Researcher: The target is an archaeal nucleoside 2-deoxyribosyltransferase: MKKVFIGQAVTGQDIESLKKEMERVYSALSQAGYKPYSTLEEEGRNKFQKAGDWIRHAFETIDKHDIFLAIVRTEHRSEGMLMEIGYVLSKKKKLVLAINKNVKNSYLADVADEVIEWETLDELESKLEKLKI

The starting antibody Fv is: VH: EVQLQESGPSLVKPSQTLSLTCSVTGDSIKDKPWSWIRKFPGNKLEYMGYIRDEEDIYYHPSLKSRISITRDTSKNQYYLQLNSVTTEDTATYYCARFGLDYWGQGTSVTVSS VL: DIVLTQSPATLSVTPGDSVSLSCRASQSIIKILHWYQQKSHESPRLLIKYASRLESGIPSRFSGSGSGTDFTLSINSVETEDFGMYFCQQGYDLPLTFGGGTKLEIK

Computed backbone of the complex, before any changes:
Amino acid sequence: MKKVFIGQAVTGQDIESLKKEMERVYSALSQAGYKPYSTLEEEGRNKFQKAGDWIRHAFETIDKHDIFLAIVRTEHRSEGMLMEIGYVLSKKKKLVLAINKNVKNSYLADVADEVIEWETLDELESKLEKLKI
Amino acid sequence: EVQLQESGPSLVKPSQTLSLTCSVTGDSIKDKPWSWIRKFPGNKLEYMGYIRDEEDIYYHPSLKSRISITRDTSKNQYYLQLNSVTTEDTATYYCARFGLDYWGQGTSVTVSS
Amino acid sequence: DIVLTQSPATLSVTPGDSVSLSCRASQSIIKILHWYQQKSHESPRLLIKYASRLESGIPSRFSGSGSGTDFTLSINSVETEDFGMYFCQQGYDLPLTFGGGTKLEIK
Repeated sequence: MKKVFIGQAVTGQDIESLKKEMERVYSALSQAGYKPYSTLEEEGRNKFQKAGDWIRHAFETIDKHDIFLAIVRTEHRSEGMLMEIGYVLSKKKKLVLAINKNVKNSYLADVADEVIEWETLDELESKLEKLKI
Repeated sequence: EVQLQESGPSLVKPSQTLSLTCSVTGDSIKDKPWSWIRKFPGNKLEYMGYIRDEEDIYYHPSLKSRISITRDTSKNQYYLQLNSVTTEDTATYYCARFGLDYWGQGTSVTVSS
Repeated sequence: DIVLTQSPATLSVTPGDSVSLSCRASQSIIKILHWYQQKSHESPRLLIKYASRLESGIPSRFSGSGSGTDFTLSINSVETEDFGMYFCQQGYDLPLTFGGGTKLEIK
């Protein structure tokens, strides 16, 4: 079963709401036959005193996964997610971009191997359930 | 409405090959994984494997040396082949969609001399 | 392999009683845990998917809860048609695995 690492902006989000949304994303990927993972599943984020240590840990985790799924909800640019995408591109891992239709100023679609456009969580869930990678 | 139906022999001799067919109606087998599961006497369920396509097939590690799962998309059927069976392979065999939301009726297979 | 441990093995109740069945996973499976009912001579029937999502056509007296490693199936006011075997199943990692089952029987 192919393993999917999910990257997304977390800073400034309502964490409890994001966790609930991600339960639907996890179930959609599981139904499509993939093993989902995101950093929201790690309790040890505060364990790292330096942001650089957290990012290097994320790179090690990405190395253990087959696919990187980037979820982009808004125009906000997450430094962590962009560094992870850069790492993914340099390692020639498959990059899938799930980008909200309202995001208009992003070059990420040009570098992704696959692009999923969505507007509502229902639409995103439906498209991920049918994902073939 | 998705329906699955198993077909094949109910009795197989030890050392022979068990061959089963799953016929699927109401959905296509082309684009999602389809599974085989068995239930032993004593109510133990074992996931045997799936086929999504010819490049994405999973076999349970304990069966890997003697199991084969194949498909024929033109007939909307997929198949189980289990080689070198013993009496410990006596079970009810089910086909199911990968999410295990739709199951066949099951076919009882006895391995006996 | 991810081991699912169901308890109790047998639950004897009178129709109208409310019951809870336990499933514990050997590691976190998030909420990728499903519940099935199997009556004699029938195939398994999906009741609850992803720990708490009631499958279409399943009576509302069935509910599920839990996340991580500890999961519960609840039946509010057991009916005579509810007697049979109940299995949990994890869909998180291969091989997919099942619990040993709980037999719900009439007292």

Modeller: Every structure and binding outcome we discuss is computed rather than measured.

Researcher: Numbering each chain sequentially, if we put leucine in place of VH Arg52, do we lose affinity?

Modeller: Yes, predicted affinity falls sharply. This CDR-H2 arginine hydrogen-bonds to the backbone of target Ala32. Leucine's side chain cannot do that, which may be why the mutant has no reliable pose.

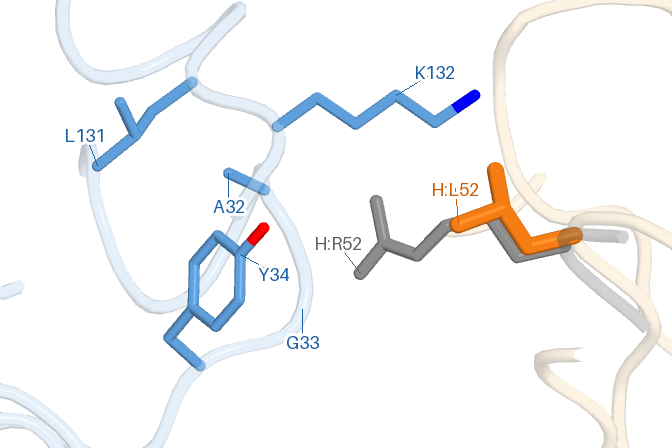
Leucine (orange) in place of VH Arg52 (gray), overlaid on the parent pose, with target Ala32, Gly33 and Tyr34 (blue). Each close-up shows one of several predicted models, with close polar atoms joined by dashes; the text follows the consensus of the predictions, so the two can differ.

Researcher: Compare lysine in place of VH Arg52 with the parent sequence: which binds more tightly?

Modeller: The parent sequence, by a wide predicted margin. Lysine keeps the charge but yields no dependable pose, suggesting that the bond to target Ala32 needs arginine's reach or its flat guanidinium group.

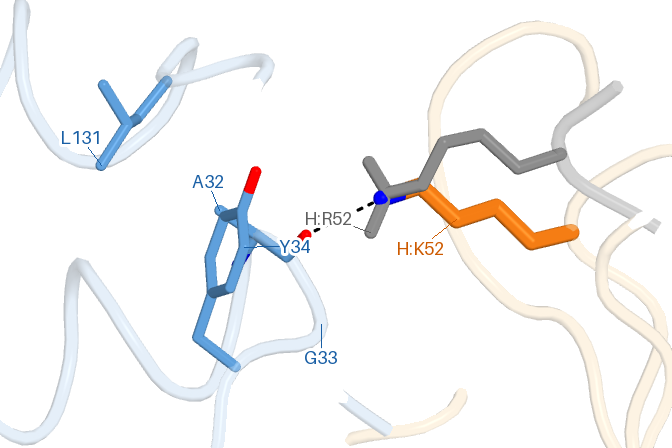
Lysine in place of VH Arg52, with target Ala32, Gly33 and Tyr34.

Researcher: I'm considering ordering proline in place of VH Asp53. Does it bind better or worse?

Modeller: Much worse, the prediction says, with no clear placement on the target. Asp53 has no steady target contact here, so proline may instead distort CDR-H2 beside Arg52.

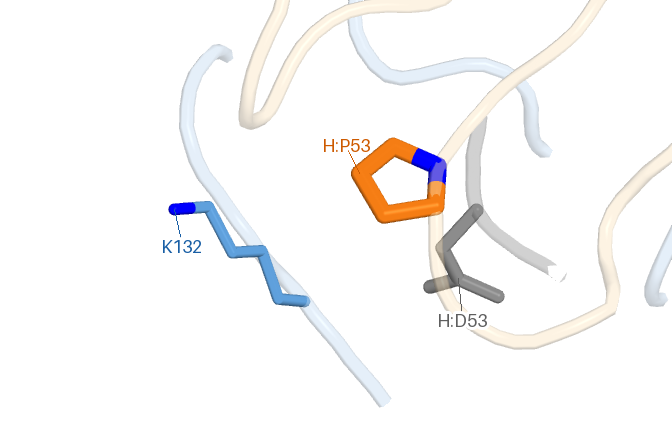
Proline in place of VH Asp53, with target Lys132.

Researcher: Does proline in place of VL Lys31 cost affinity?

Modeller: Yes, computed affinity falls. This CDR-L1 lysine lies against target Glu23 and forms a salt bridge with it. The mutant's pose is uncertain; losing the charge or constraining the loop could be responsible.

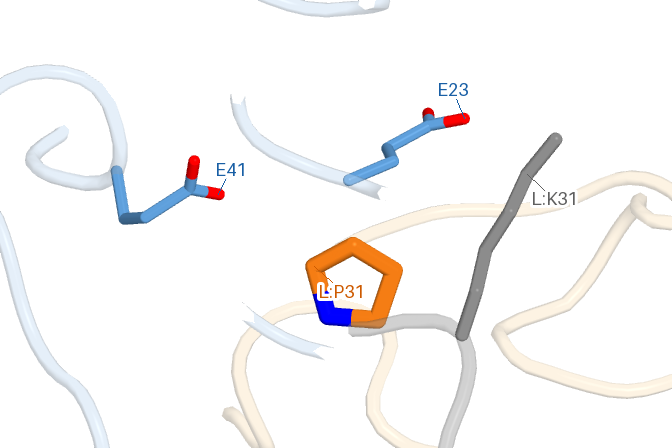
Proline in place of VL Lys31, with target Glu23 and Glu41.

Researcher: Which binds more tightly, the parent sequence or a mutant with proline in place of VL Gly91 and phenylalanine in place of VL Leu96?

Modeller: The mutant is predicted to, and it becomes the parent sequence. In CDR-L3, Pro91 gives up glycine's backbone hydrogen bond to target Ser30 and only grazes that residue and Met1. Phe96 rests against target Met1, whereas leucine had no steady contact, and VL Tyr50 gains packing against target Ser30. Added packing may outweigh the lost bond, but neither substitution can be credited alone.

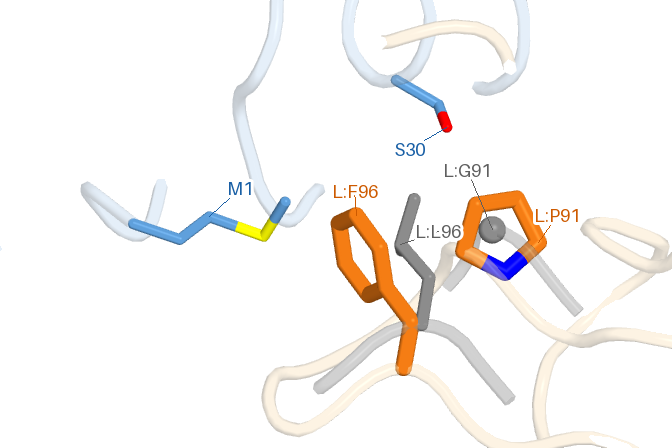
Proline and phenylalanine in place of VL Gly91 and Leu96, with target Met1 and Ser30.

Researcher: If I order leucine in place of VH Pro33, should I expect better or worse binding?

Modeller: Better; modelled binding improves, and we keep it. The CDR-H1 proline has no lasting target contact, while leucine just brushes target Ala32. So light a touch hardly explains the gain.

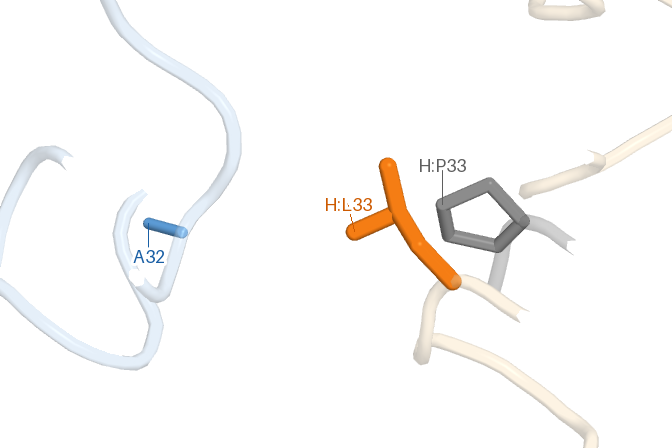
Leucine in place of VH Pro33, with target Ala32.

Researcher: With tryptophan in place of VL Asp93, do we lose affinity?

Modeller: Yes, the predicted loss is large. Asp93 in CDR-L3 nestles against target Lys35 in a salt bridge. The mutant has no convincing pose, plausibly because a bulky neutral ring replaces the complementary charge.

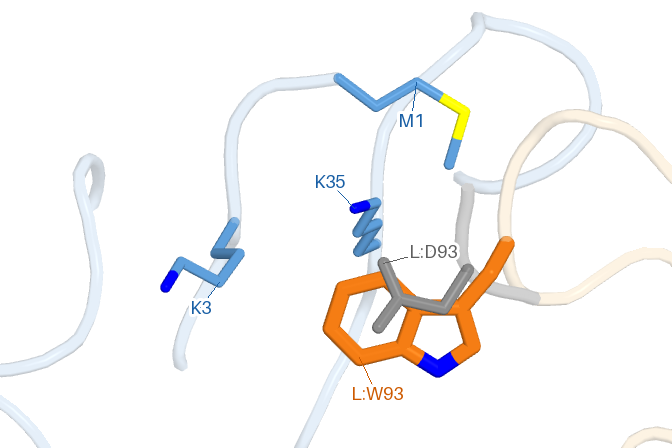
Tryptophan in place of VL Asp93, with target Met1, Lys3 and Lys35.

Researcher: Take alanine in place of VH Arg52 together with asparagine in place of VL Tyr50. Does that or the parent sequence bind more tightly?

Modeller: The predictions strongly favor the parent sequence. Alanine cannot supply arginine's bond to target Ala32. Tyr50 in CDR-L2 hydrogen-bonds to the target's Ser27 backbone and packs against Ser27 and Ser30, which asparagine may be too small to match. The mutant's pose is unresolved, and the two effects cannot be separated.

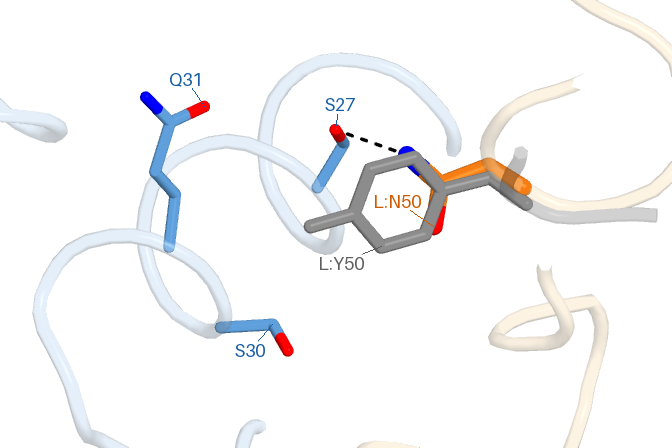
Asparagine in place of VL Tyr50, with target Ser27, Ser30 and Gln31.

Researcher: I'm weighing an order for valine in place of VL Leu94. Better or worse?

Modeller: Far better in predicted binding, so it joins the parent sequence. Both side chains sit against target Met1. Elsewhere, VL Tyr50 gains a hydrogen bond to the target's Gln31 backbone, while VL Arg53 loses one to its Glu23 backbone. The shorter side chain may let the Fv settle differently, though these contacts do not fully explain so large a gain.

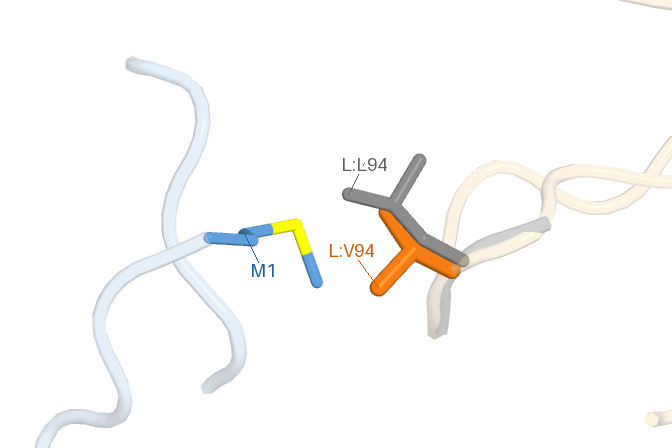
Valine in place of VL Leu94, with target Met1.

Researcher: If we put phenylalanine in place of VL Tyr92, does affinity fall?

Modeller: Yes, it is predicted to fall. Either ring lies against target Lys35, so the contacts leave unexplained why the hydroxyl matters.

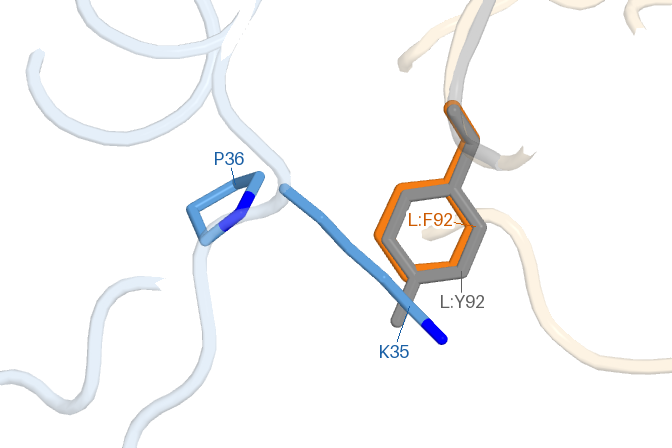
Phenylalanine in place of VL Tyr92, with target Lys35 and Pro36.

Researcher: Compare leucine in place of VL Pro91 with the parent sequence: which binds more tightly?

Modeller: Neither; they look equivalent as modelled, so proline stays. Proline only skims target Ser30, while leucine, which has a backbone NH, restores the backbone hydrogen bond. VH Phe98 gains packing against target Gln31, but VL Tyr50 loses its bond to that residue. The changes may cancel.

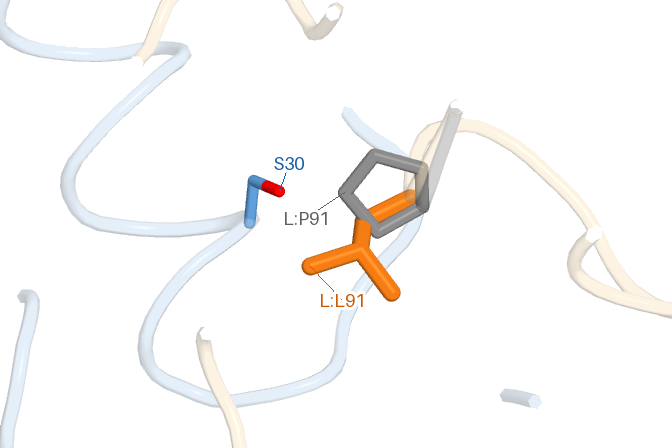
Leucine in place of VL Pro91, with target Ser30.

Researcher: Suppose I order leucine in place of VH Phe98. Is binding better or worse?

Modeller: Worse; computed binding drops. The CDR-H3 phenylalanine lies against target Gly33, whereas leucine only brushes target Ser30, Gln31 and Gly33. A flat ring probably fits better over the backbone that glycine leaves exposed.

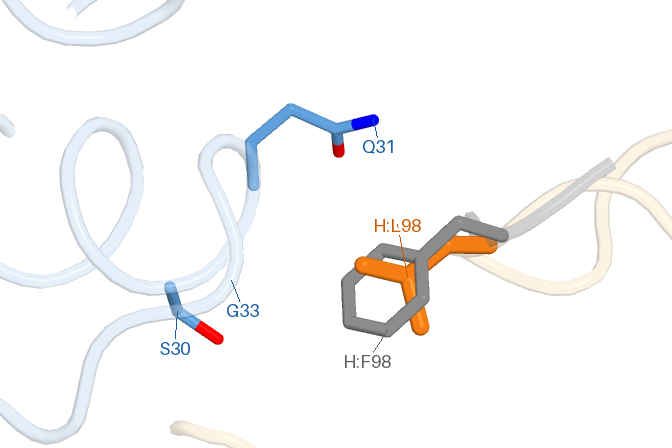
Leucine in place of VH Phe98, with target Ser30, Gln31 and Gly33.

Researcher: With valine in place of VH Arg52 and arginine in place of VL Ile32, do we lose affinity?

Modeller: Yes, predicted affinity drops steeply, and no trustworthy pose emerges. Valine cannot make the side-chain bond to target Ala32. Ile32 in CDR-L1 fits against target Ser30 and Pro36, where a long charged residue may be awkward, but losing VH Arg52 could account for the result alone.

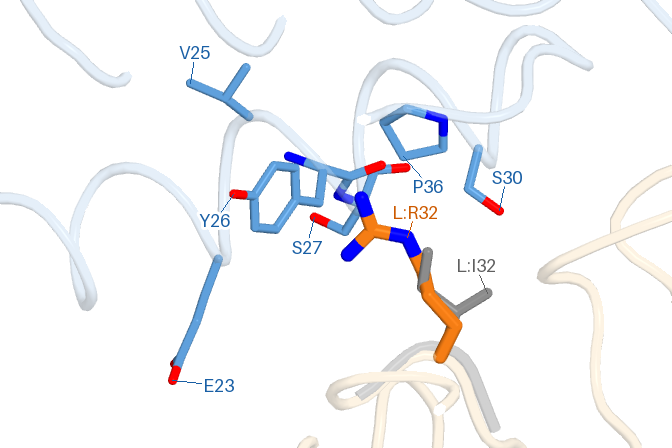
Arginine in place of VL Ile32, overlaid on the parent pose, with target Tyr26, Ser30 and Pro36.

Researcher: Which binds more tightly, the parent sequence or the mutant with serine in place of VH Arg52?

Modeller: The parent sequence, by far, in the prediction. Serine hydrogen-bonds to target Lys132 instead of the Ala32 backbone, apparently a poor exchange.

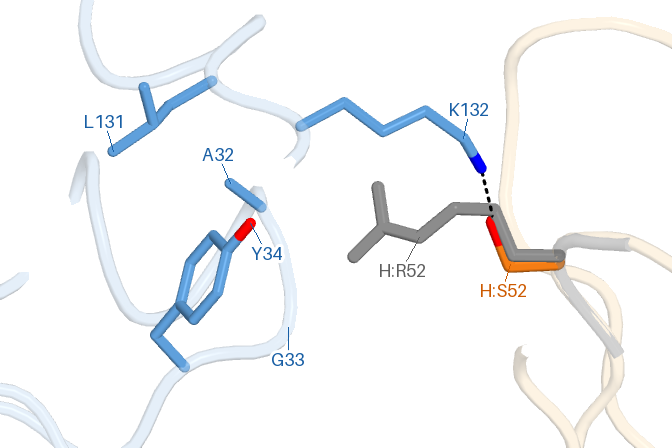
Serine in place of VH Arg52, with target Ala32, Gly33 and Lys132.

Researcher: Which design comes out best overall?

Modeller: The one carrying VH Leu33 with VL Pro91, Val94 and Phe96. It has a confidently modelled interface and is predicted to bind far better than the starting Fv: VH: EVQLQESGPSLVKPSQTLSLTCSVTGDSIKDKLWSWIRKFPGNKLEYMGYIRDEEDIYYHPSLKSRISITRDTSKNQYYLQLNSVTTEDTATYYCARFGLDYWGQGTSVTVSS VL: DIVLTQSPATLSVTPGDSVSLSCRASQSIIKILHWYQQKSHESPRLLIKYASRLESGIPSRFSGSGSGTDFTLSINSVETEDFGMYFCQQPYDVPFTFGGGTKLEIK

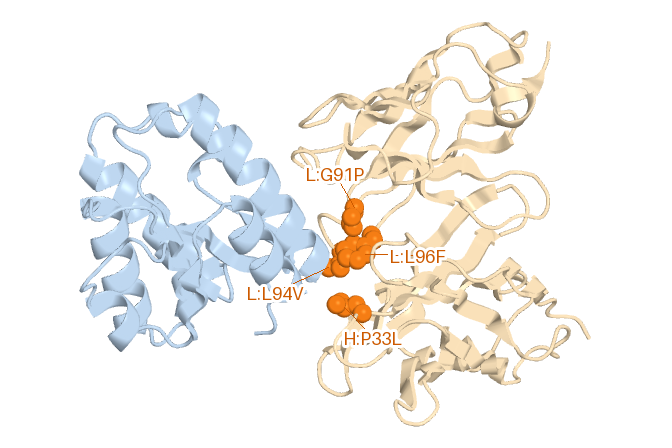
The final complex, with the target pale blue, the binder pale orange and the substituted side chains as orange spheres.

Researcher: What does this target want from a binder?

Modeller: On VH, the predictions favor arginine at 52 for the target's Ala32 backbone and an aromatic ring at 98 over its Gly33. They also favor complementary charges: VL Lys31 with target Glu23, and VL Asp93 with target Lys35. The final model additionally pairs VL Arg53 with target Glu125 and VH Asp53 with target Lys132.

For packing, they favor compact VL Val94 and aromatic VL Phe96 around target Met1, the latter assessed only alongside another substitution, and tyrosine at VL 92 against target Lys35. VL Tyr50 bonds to the target helix's backbone, while VL Ile30 and Ile32 supply nonpolar contact, though none is tested alone. VL 91 accepts proline or leucine.

The predictions argue against replacing VH Arg52, even with lysine, and against proline at VH 53 or VL 31, tryptophan at VL 93, phenylalanine at VL 92 and leucine at VH 98.